Interviewer: The target is the zinc finger CHC2-type domain-containing protein from Anaerobutyricum hallii.
Target sequence: MLLFNDEDKRELLEEVSIYNVCDFLGIEYQNAGCRKSILCPDHLNHNDQHYGSCFIYENTNTAHCFVCNKSFDTIDLLRLNGYGYYDALCQLANLSGSLSRFEKQPDKNNFGYPT
Starting binder sequence: MSNMEMFIETLGDIVGEEAIPDEARRAVREGDGERALRALFARYGEFPPEAKHFMDAFLEAYLRRRAAEAQQ

Backbone model:
């Protein structure tokens, strides 16, 4: 059973590149000088049809949409693409290539968040 | 980092730092977003199309947010 504490979540957010998540989800990115642009992933809030409003920030491993004024981490991208919170963590763990770090015995102090 | 600071930094990443007017950078450091936008848009025609798309999107969203704040 995969279980995630607060430190595990922070490690996954740092270790799994937003580019890997984009590739997994089929999110294309376009060059914009030194940056990469994606269409805004929050399609219900912003029907974005042109690159140039949402950009990836590699140093924070996030995307930011200047129309929505929102930042999106890798969990946010997965959740906006149909993943529940627990399923998003499991998918990040899978993309990290190190699932064994999260295989833990269930107890009262180390509970994962089911969807 | 403020929304205006992120915008100016990101615009510089798109077009090169030298293309950002010094007055716009000073205005951002001083917290004067309107002066920064005026300095940038005074040179709008000099920017490539992808930068113009970004500038247009940012300005429209900025003005919309200010209009919403004024209604409260």
């Amino acid at each position: 059973m995969l279980l995630f504490n607060d430190e595990d979540k922070r490690e996954l957010l740092e270790e799994v590149s937003i580019y890997n998540v984009c590739d997994f989800l089929g999110i294309e990115y376009q060059n914009a000088g030194c940056r990469k642009s994606i269409l805004c992933p929050d399609h219900l809030n912003h029907n974005d049809q042109h690159y140039g409003s949402c950009f990836i920030y590699e140093n924070t491993n996030t995307a930011h949409c200047f129309v929505c004024n929102k930042s999106f981490d890798t969990i946010d991208l997965l959740r906006l693409n149909g993943y529940g919170y627990y399923d998003a963590l499991c998918q990040l763990a899978n993309l990290s290539g190190s699932l064994s770090r999260f295989e833990k015995q269930p107890d009262k102090n180390n509970f994962g968040y089911p969807t | 980092m403020s929304n205006m600071e992120m915008f100016i930094e990101t615009l510089g990443d798109i077009v090169g730092e030298e293309a950002i007017p010094d007055e716009a950078r000073r205005a951002v450091r001083e917290g004067d977003g309107e002066r920064a936008l005026r300095a940038l848009f005074a040179r709008y025609g000099e920017f490539p199309p992808e930068a113009k798309h970004f500038m247009d999107a940012f300005l429209e969203a900025y003005l919309r947010r200010r209009a919403a704040e004024a209604q409260q």
Every structure and every binding outcome discussed here comes from a structure prediction model, not from a measurement. Rank N3E against the starting binder, our first template: which is predicted to bind the target more strongly?

Designer: Position 3 is near the start of the binder's first helix, where Asn3 makes only slight contact with the target's His64, Phe66 and Asn69. The mutant is predicted to be much the stronger binder, so N3E joins the template. Glu3 now rests firmly against the target's Asn69. Elsewhere, the side chain of the binder's Arg65, on the fourth helix, gains hydrogen bonds to the backbone of the target's Phe66 and Val67. A likely reason is that the longer, charged glutamate suits this polar edge better than asparagine does.

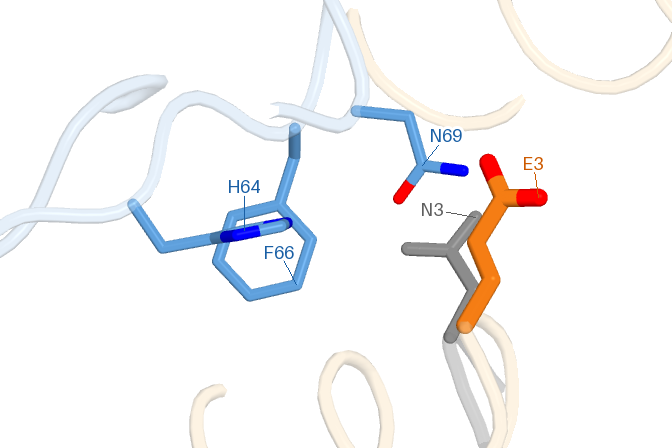
Close-up of N3E, with the old side chain in gray, the new one in orange and the target's His64, Phe66 and Asn69 in blue. These views use one predicted model apiece and draw its polar contacts as dashes; some don't hold up in repeat predictions, and the text doesn't count them.

Interviewer: Does the binder bind the target better with F54N + F58Y?

Designer: Both residues sit on the fourth helix. Phe54 lies against the target's Phe55 and Phe66, and Phe58 against Phe66. The prediction is no, far worse, and the template is unchanged. The model doesn't settle on a position for either new side chain. Swapping a greasy aromatic for polar asparagine probably costs contact with the target's phenylalanines, but the pair was changed together, so the blame can't be divided.

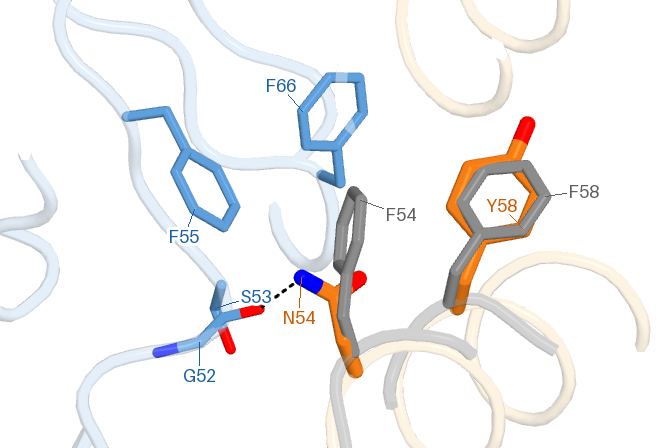
Close-up of F54N + F58Y, with the target's Gly52, Ser53, Phe55 and Phe66.

Interviewer: Give me a call on M6L: keep, cut or indifferent?

Designer: Met6 is on the first helix, touching the target's His64 and Phe66. Cut: binding is predicted to worsen, and methionine stays. Leu6 still reaches His64 and Phe66, and even adds the target's Tyr57. The contacts therefore don't explain the drop. Both side chains are hydrophobic, so this is a change of shape rather than of character.

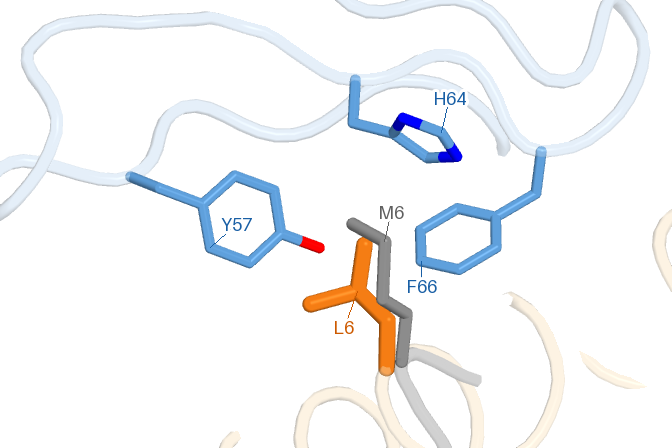
Close-up of M6L, with the target's Tyr57, His64 and Phe66.

Interviewer: Could you describe how the E3P mutant fares against the target compared with the template?

Designer: This substitution replaces the glutamate that rests on the target's Asn69. It fares far worse in the prediction, so Glu3 stays. Pro3 only grazes the target's Phe66 and Asn69. Proline has neither the charge nor the reach of glutamate, which may be why the contact with Asn69 fades.

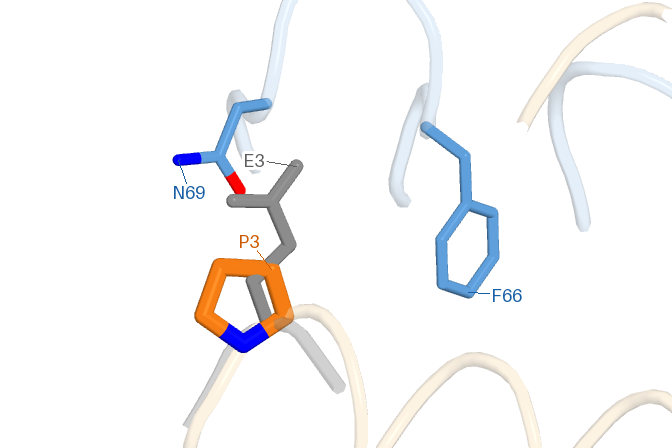
Close-up of E3P, with the target's Phe66 and Asn69.

Interviewer: What is the expected affinity change for the M6L + E69A mutant?

Designer: Met6 touches the target's His64 and Phe66, while Glu69, near the end of the fourth helix, has no steady contact with the target. A large decrease is expected, and neither substitution is kept. Leu6 again touches Tyr57, His64 and Phe66, and Ala69 touches nothing steadily. M6L alone was already predicted to be worse, though by less. Removing the charge at position 69 may add to the loss, but no contact shows how.

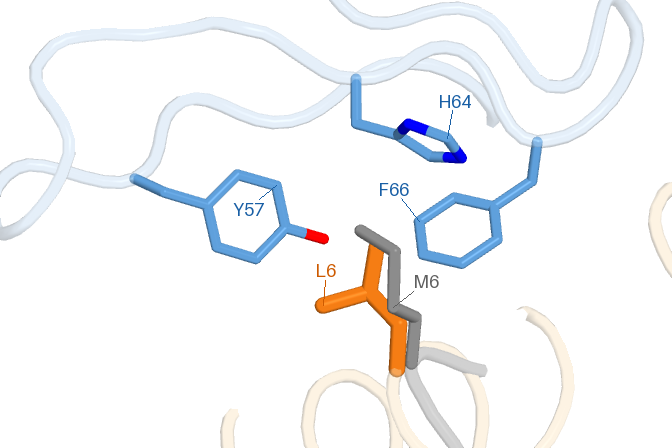
Close-up of M6L from the M6L + E69A mutant, with the target's Tyr57, His64 and Phe66.

Interviewer: Rank F54L against the template: which is predicted to bind more strongly?

Designer: Here Phe54 changes alone, from its place against the target's Phe55 and Phe66. The template is predicted to bind far more strongly, so Phe54 stays. Leu54 still touches both phenylalanines, and Glu3 gains a hydrogen bond to the target's His64 and contact with Phe66. However, Arg65 loses its hydrogen bonds to the backbone of Phe66 and Val67. Leucine is greasy but not aromatic, so a flat ring may matter here, and the lost hydrogen bonds may matter too.

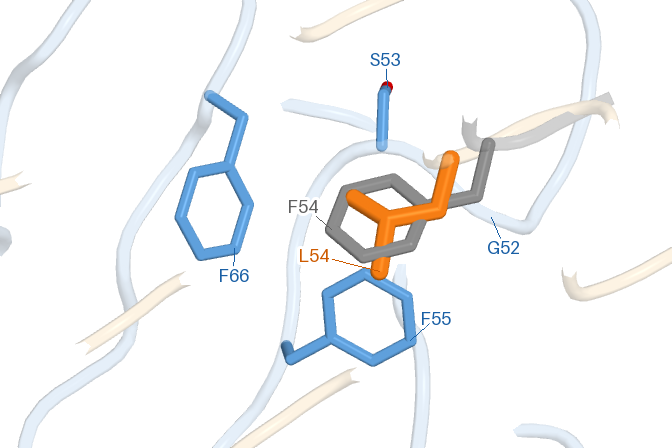
Close-up of F54L, with the target's Gly52, Ser53, Phe55 and Phe66.

Interviewer: Does the binder bind the target better with T10F?

Designer: Thr10 sits mid-way along the first helix. It touches the target's Phe55 and Phe66 and makes a hydrogen bond to Tyr57. No, the mutant is predicted to be far worse, and threonine stays. The whole binder takes up a different pose, and Phe10 has no steady contact with the target. Phenylalanine is much bulkier than threonine and can't make that hydrogen bond, so it probably doesn't fit the original arrangement.

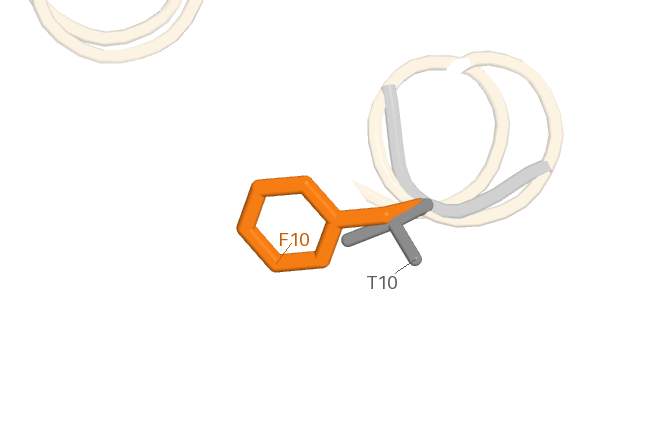
Close-up of T10F, the old binder laid onto the new pose, with no target residue close enough to be drawn.

Interviewer: Give me a call on I14N: keep, cut or indifferent?

Designer: Ile14, further along the first helix, lies against the target's Ala32 and Phe55. Cut: predicted binding worsens greatly, and isoleucine stays. The model gives Asn14 no dependable position. The likely reason is polarity, since asparagine is a poor match for a hydrophobic patch made by an alanine and a phenylalanine.

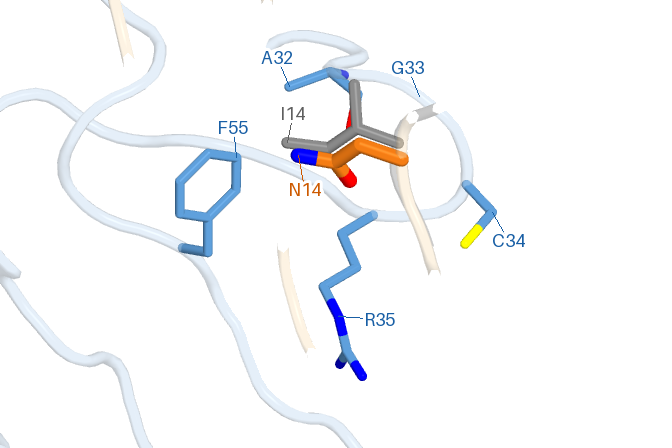
Close-up of I14N, with the target's Ala32, Gly33, Cys34, Arg35 and Phe55.

Interviewer: How does the L59A mutant fare against the target compared with the template?

Designer: Leu59 is on the fourth helix, but it has no steady contact with the target. The mutant is predicted to fare better, so L59A joins N3E in the template. Ala59 doesn't touch the target either, so the contacts don't explain the gain. Any benefit is presumably indirect, perhaps through the binder's own packing.

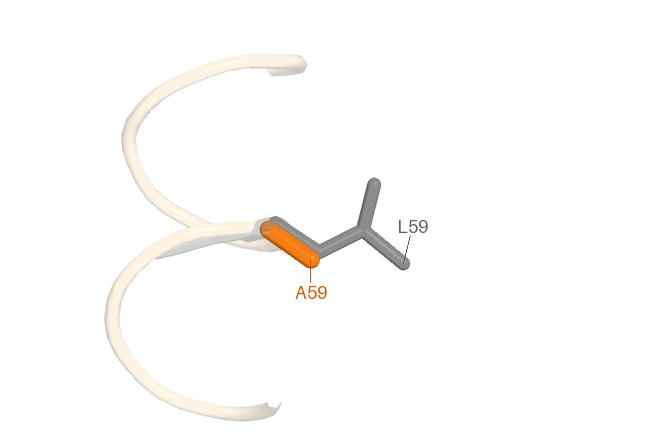
Close-up of L59A, with no target residue close enough to be drawn.

Interviewer: What is the expected affinity change for E3P, now on the template carrying L59A?

Designer: Glu3 is still against the target's Asn69. A decrease is expected, so glutamate stays again. Pro3 makes only faint contact with Phe66 and Asn69, and Arg65 loses its hydrogen bond to the backbone of Phe66. As before, proline probably can't replace a long, charged side chain at this polar spot.

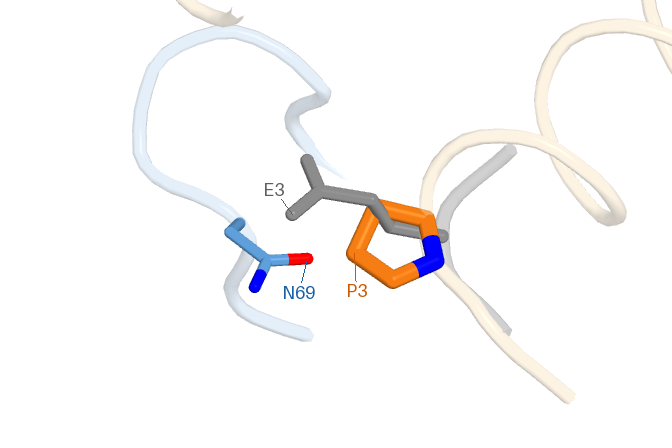
Close-up of E3P on the template carrying L59A, with the target's Asn69.

Interviewer: Rank E3Q + R65S against the template: which is predicted to bind more strongly?

Designer: Glu3 rests on the target's Asn69, and the side chain of Arg65 makes hydrogen bonds to the backbone of Phe66 and Val67. The template is predicted to be stronger, and both residues stay. Gln3 keeps the contact with Asn69, but Ser65 has no steady contact with the target. Serine is probably too short to do arginine's job, though the lost charge at position 3 could also contribute.

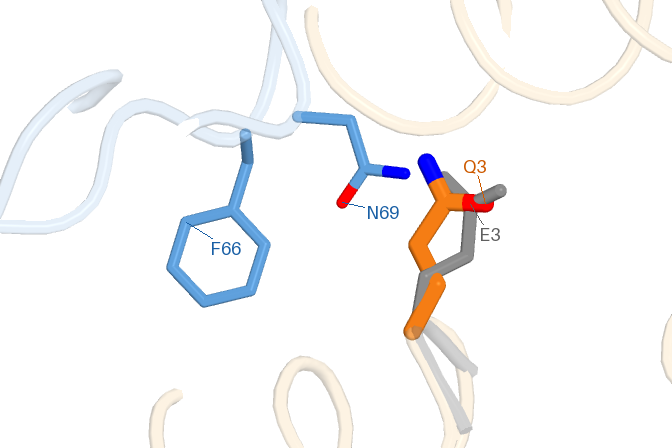
Close-up of E3Q from the E3Q + R65S mutant, with the target's Phe66 and Asn69.

Interviewer: Does the binder bind the target better with M6L + A57V?

Designer: On this template Met6 touches the target's Tyr57, His64 and Phe66. Ala57, on the fourth helix, only brushes Ser53 and Val67. Yes, better, according to the prediction, and both substitutions enter the template. Leu6 keeps all three of methionine's contacts, and Val57 now sits firmly against Ser53 and Val67, while Phe54 loses its contact with Gly52. The larger hydrophobic valine plausibly fills space beside Val67. A57V isn't tested alone, so the gain belongs to the pair.

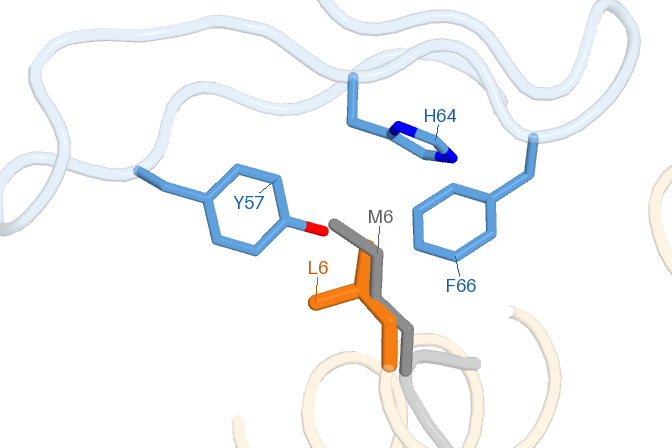
Close-up of M6L from the M6L + A57V mutant, with the target's Tyr57, His64 and Phe66.

Interviewer: Give me a call on F7V: keep, cut or indifferent?

Designer: Phe7, on the first helix, lies against the target's Phe66. Cut: predicted binding falls sharply, and Phe7 stays. Val7 still touches Phe66, but Glu3 loses its contact with Asn69 and Arg65 its hydrogen bond to the backbone of Phe66. Valine is smaller and has no ring, so it probably covers Phe66 less well.

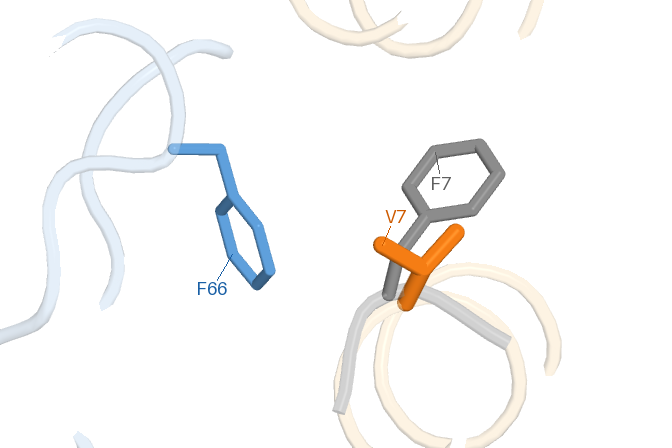
Close-up of F7V, with the target's Phe66.

Interviewer: How does the R65F mutant fare compared with the template?

Designer: Arg65 touches the target's Asn69, and its side chain makes hydrogen bonds to the backbone of Phe66 and Val67. The mutant is predicted to fare worse, so arginine stays. Phe65 touches Cys68 and Asn69, and Glu3 gains contacts with His64 and Phe66, including a hydrogen bond to His64. Against that, Val57 and Ala61 both lose contact with Val67. Phenylalanine can't make arginine's side-chain hydrogen bonds, which probably outweighs the new contacts.

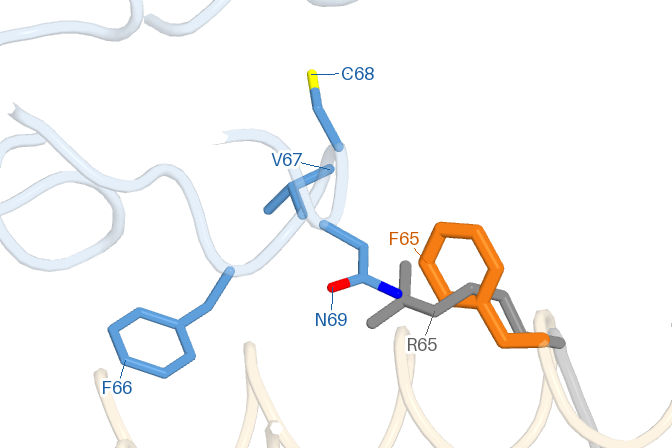
Close-up of R65F, with the target's Phe66, Val67, Cys68 and Asn69.

Interviewer: What is the expected affinity change for the F7L mutant?

Designer: It's the same Phe7, against the target's Phe66. A large decrease is expected, and phenylalanine stays. Leu7 barely meets Phe66. Like valine, leucine is hydrophobic but has no ring, so an aromatic side chain seems to be what suits this position.

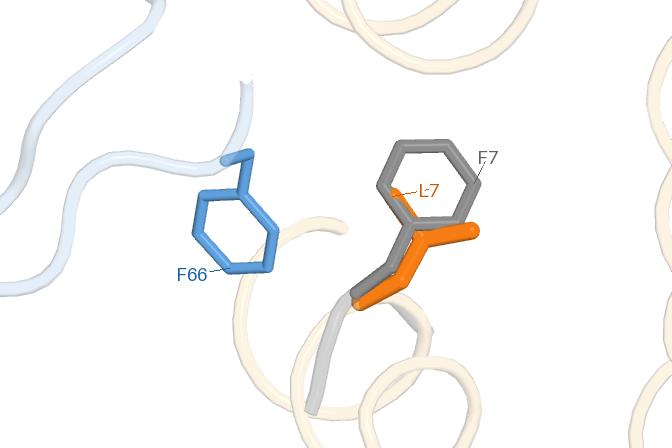
Close-up of F7L, with the target's Phe66.

Interviewer: Rank I14R + F58Y against the template: which is predicted to bind more strongly?

Designer: Ile14 lies against the target's Ala32 and Phe55, and Phe58 against Phe66. The template is predicted to be far stronger, so neither substitution is kept. Arg14 touches Ala32 and makes a hydrogen bond to its backbone, but no longer covers Phe55. Tyr58 still touches Phe66. Nearby, Asp13 loses its backbone hydrogen bond with Cys34 and its packing on Arg35. A charged side chain probably suits this greasy patch badly, though F58Y may share the blame.

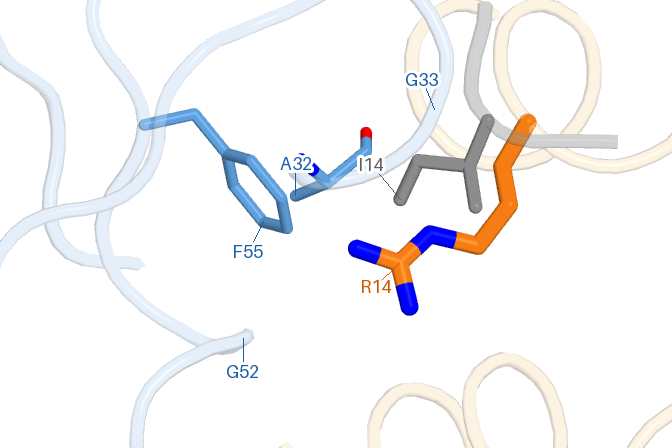
Close-up of I14R from the I14R + F58Y mutant, with the target's Ala32, Gly33, Gly52 and Phe55.

Interviewer: Which design stands as the overall best?

Designer: It's the template carrying N3E, L59A, M6L and A57V, predicted to bind far more strongly than the starting binder.
Final binder sequence: MSEMELFIETLGDIVGEEAIPDEARRAVREGDGERALRALFARYGEFPPEAKHFMDVFAEAYLRRRAAEAQQ

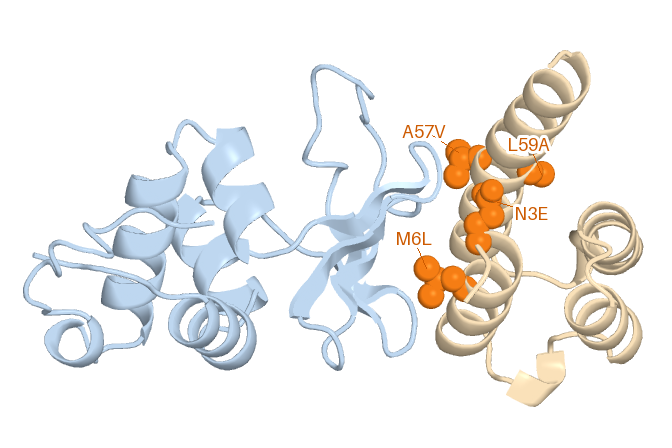
The whole final complex, with the target in pale blue, the binder in pale orange and the side chains that differ from the start as orange spheres.

Interviewer: So what does this target want from a binder?

Designer: The predictions favor a greasy core with polar contacts around it. The target's Phe66 is the centerpiece, and Phe7 and Phe54 should stay aromatic, since smaller or ringless replacements there are predicted to be far worse. Phe58 also covers Phe66, but it was only changed alongside other residues, so its own weight is uncertain. Position 14 favors a hydrophobic side chain against Ala32 and Phe55, and polar or charged ones are best avoided. Position 10 favors the compact threonine, with its hydrogen bond to Tyr57, over a bulky ring.

At the edge, position 3 favors glutamate beside Asn69, and proline is a poor choice. Position 65 favors arginine, which reaches the backbone of Phe66 and Val67, although serine was only tried there together with E3Q. Asp13 pairs with the target's Arg35 through a salt bridge and was never changed, so keeping it is the cautious choice.

Two lessons stay open. Leucine at position 6 is predicted to help only alongside A57V, on a template that already has L59A, so it shouldn't be treated as a gain by itself. And L59A is a reminder that a residue with no steady contact with the target can still shift the prediction.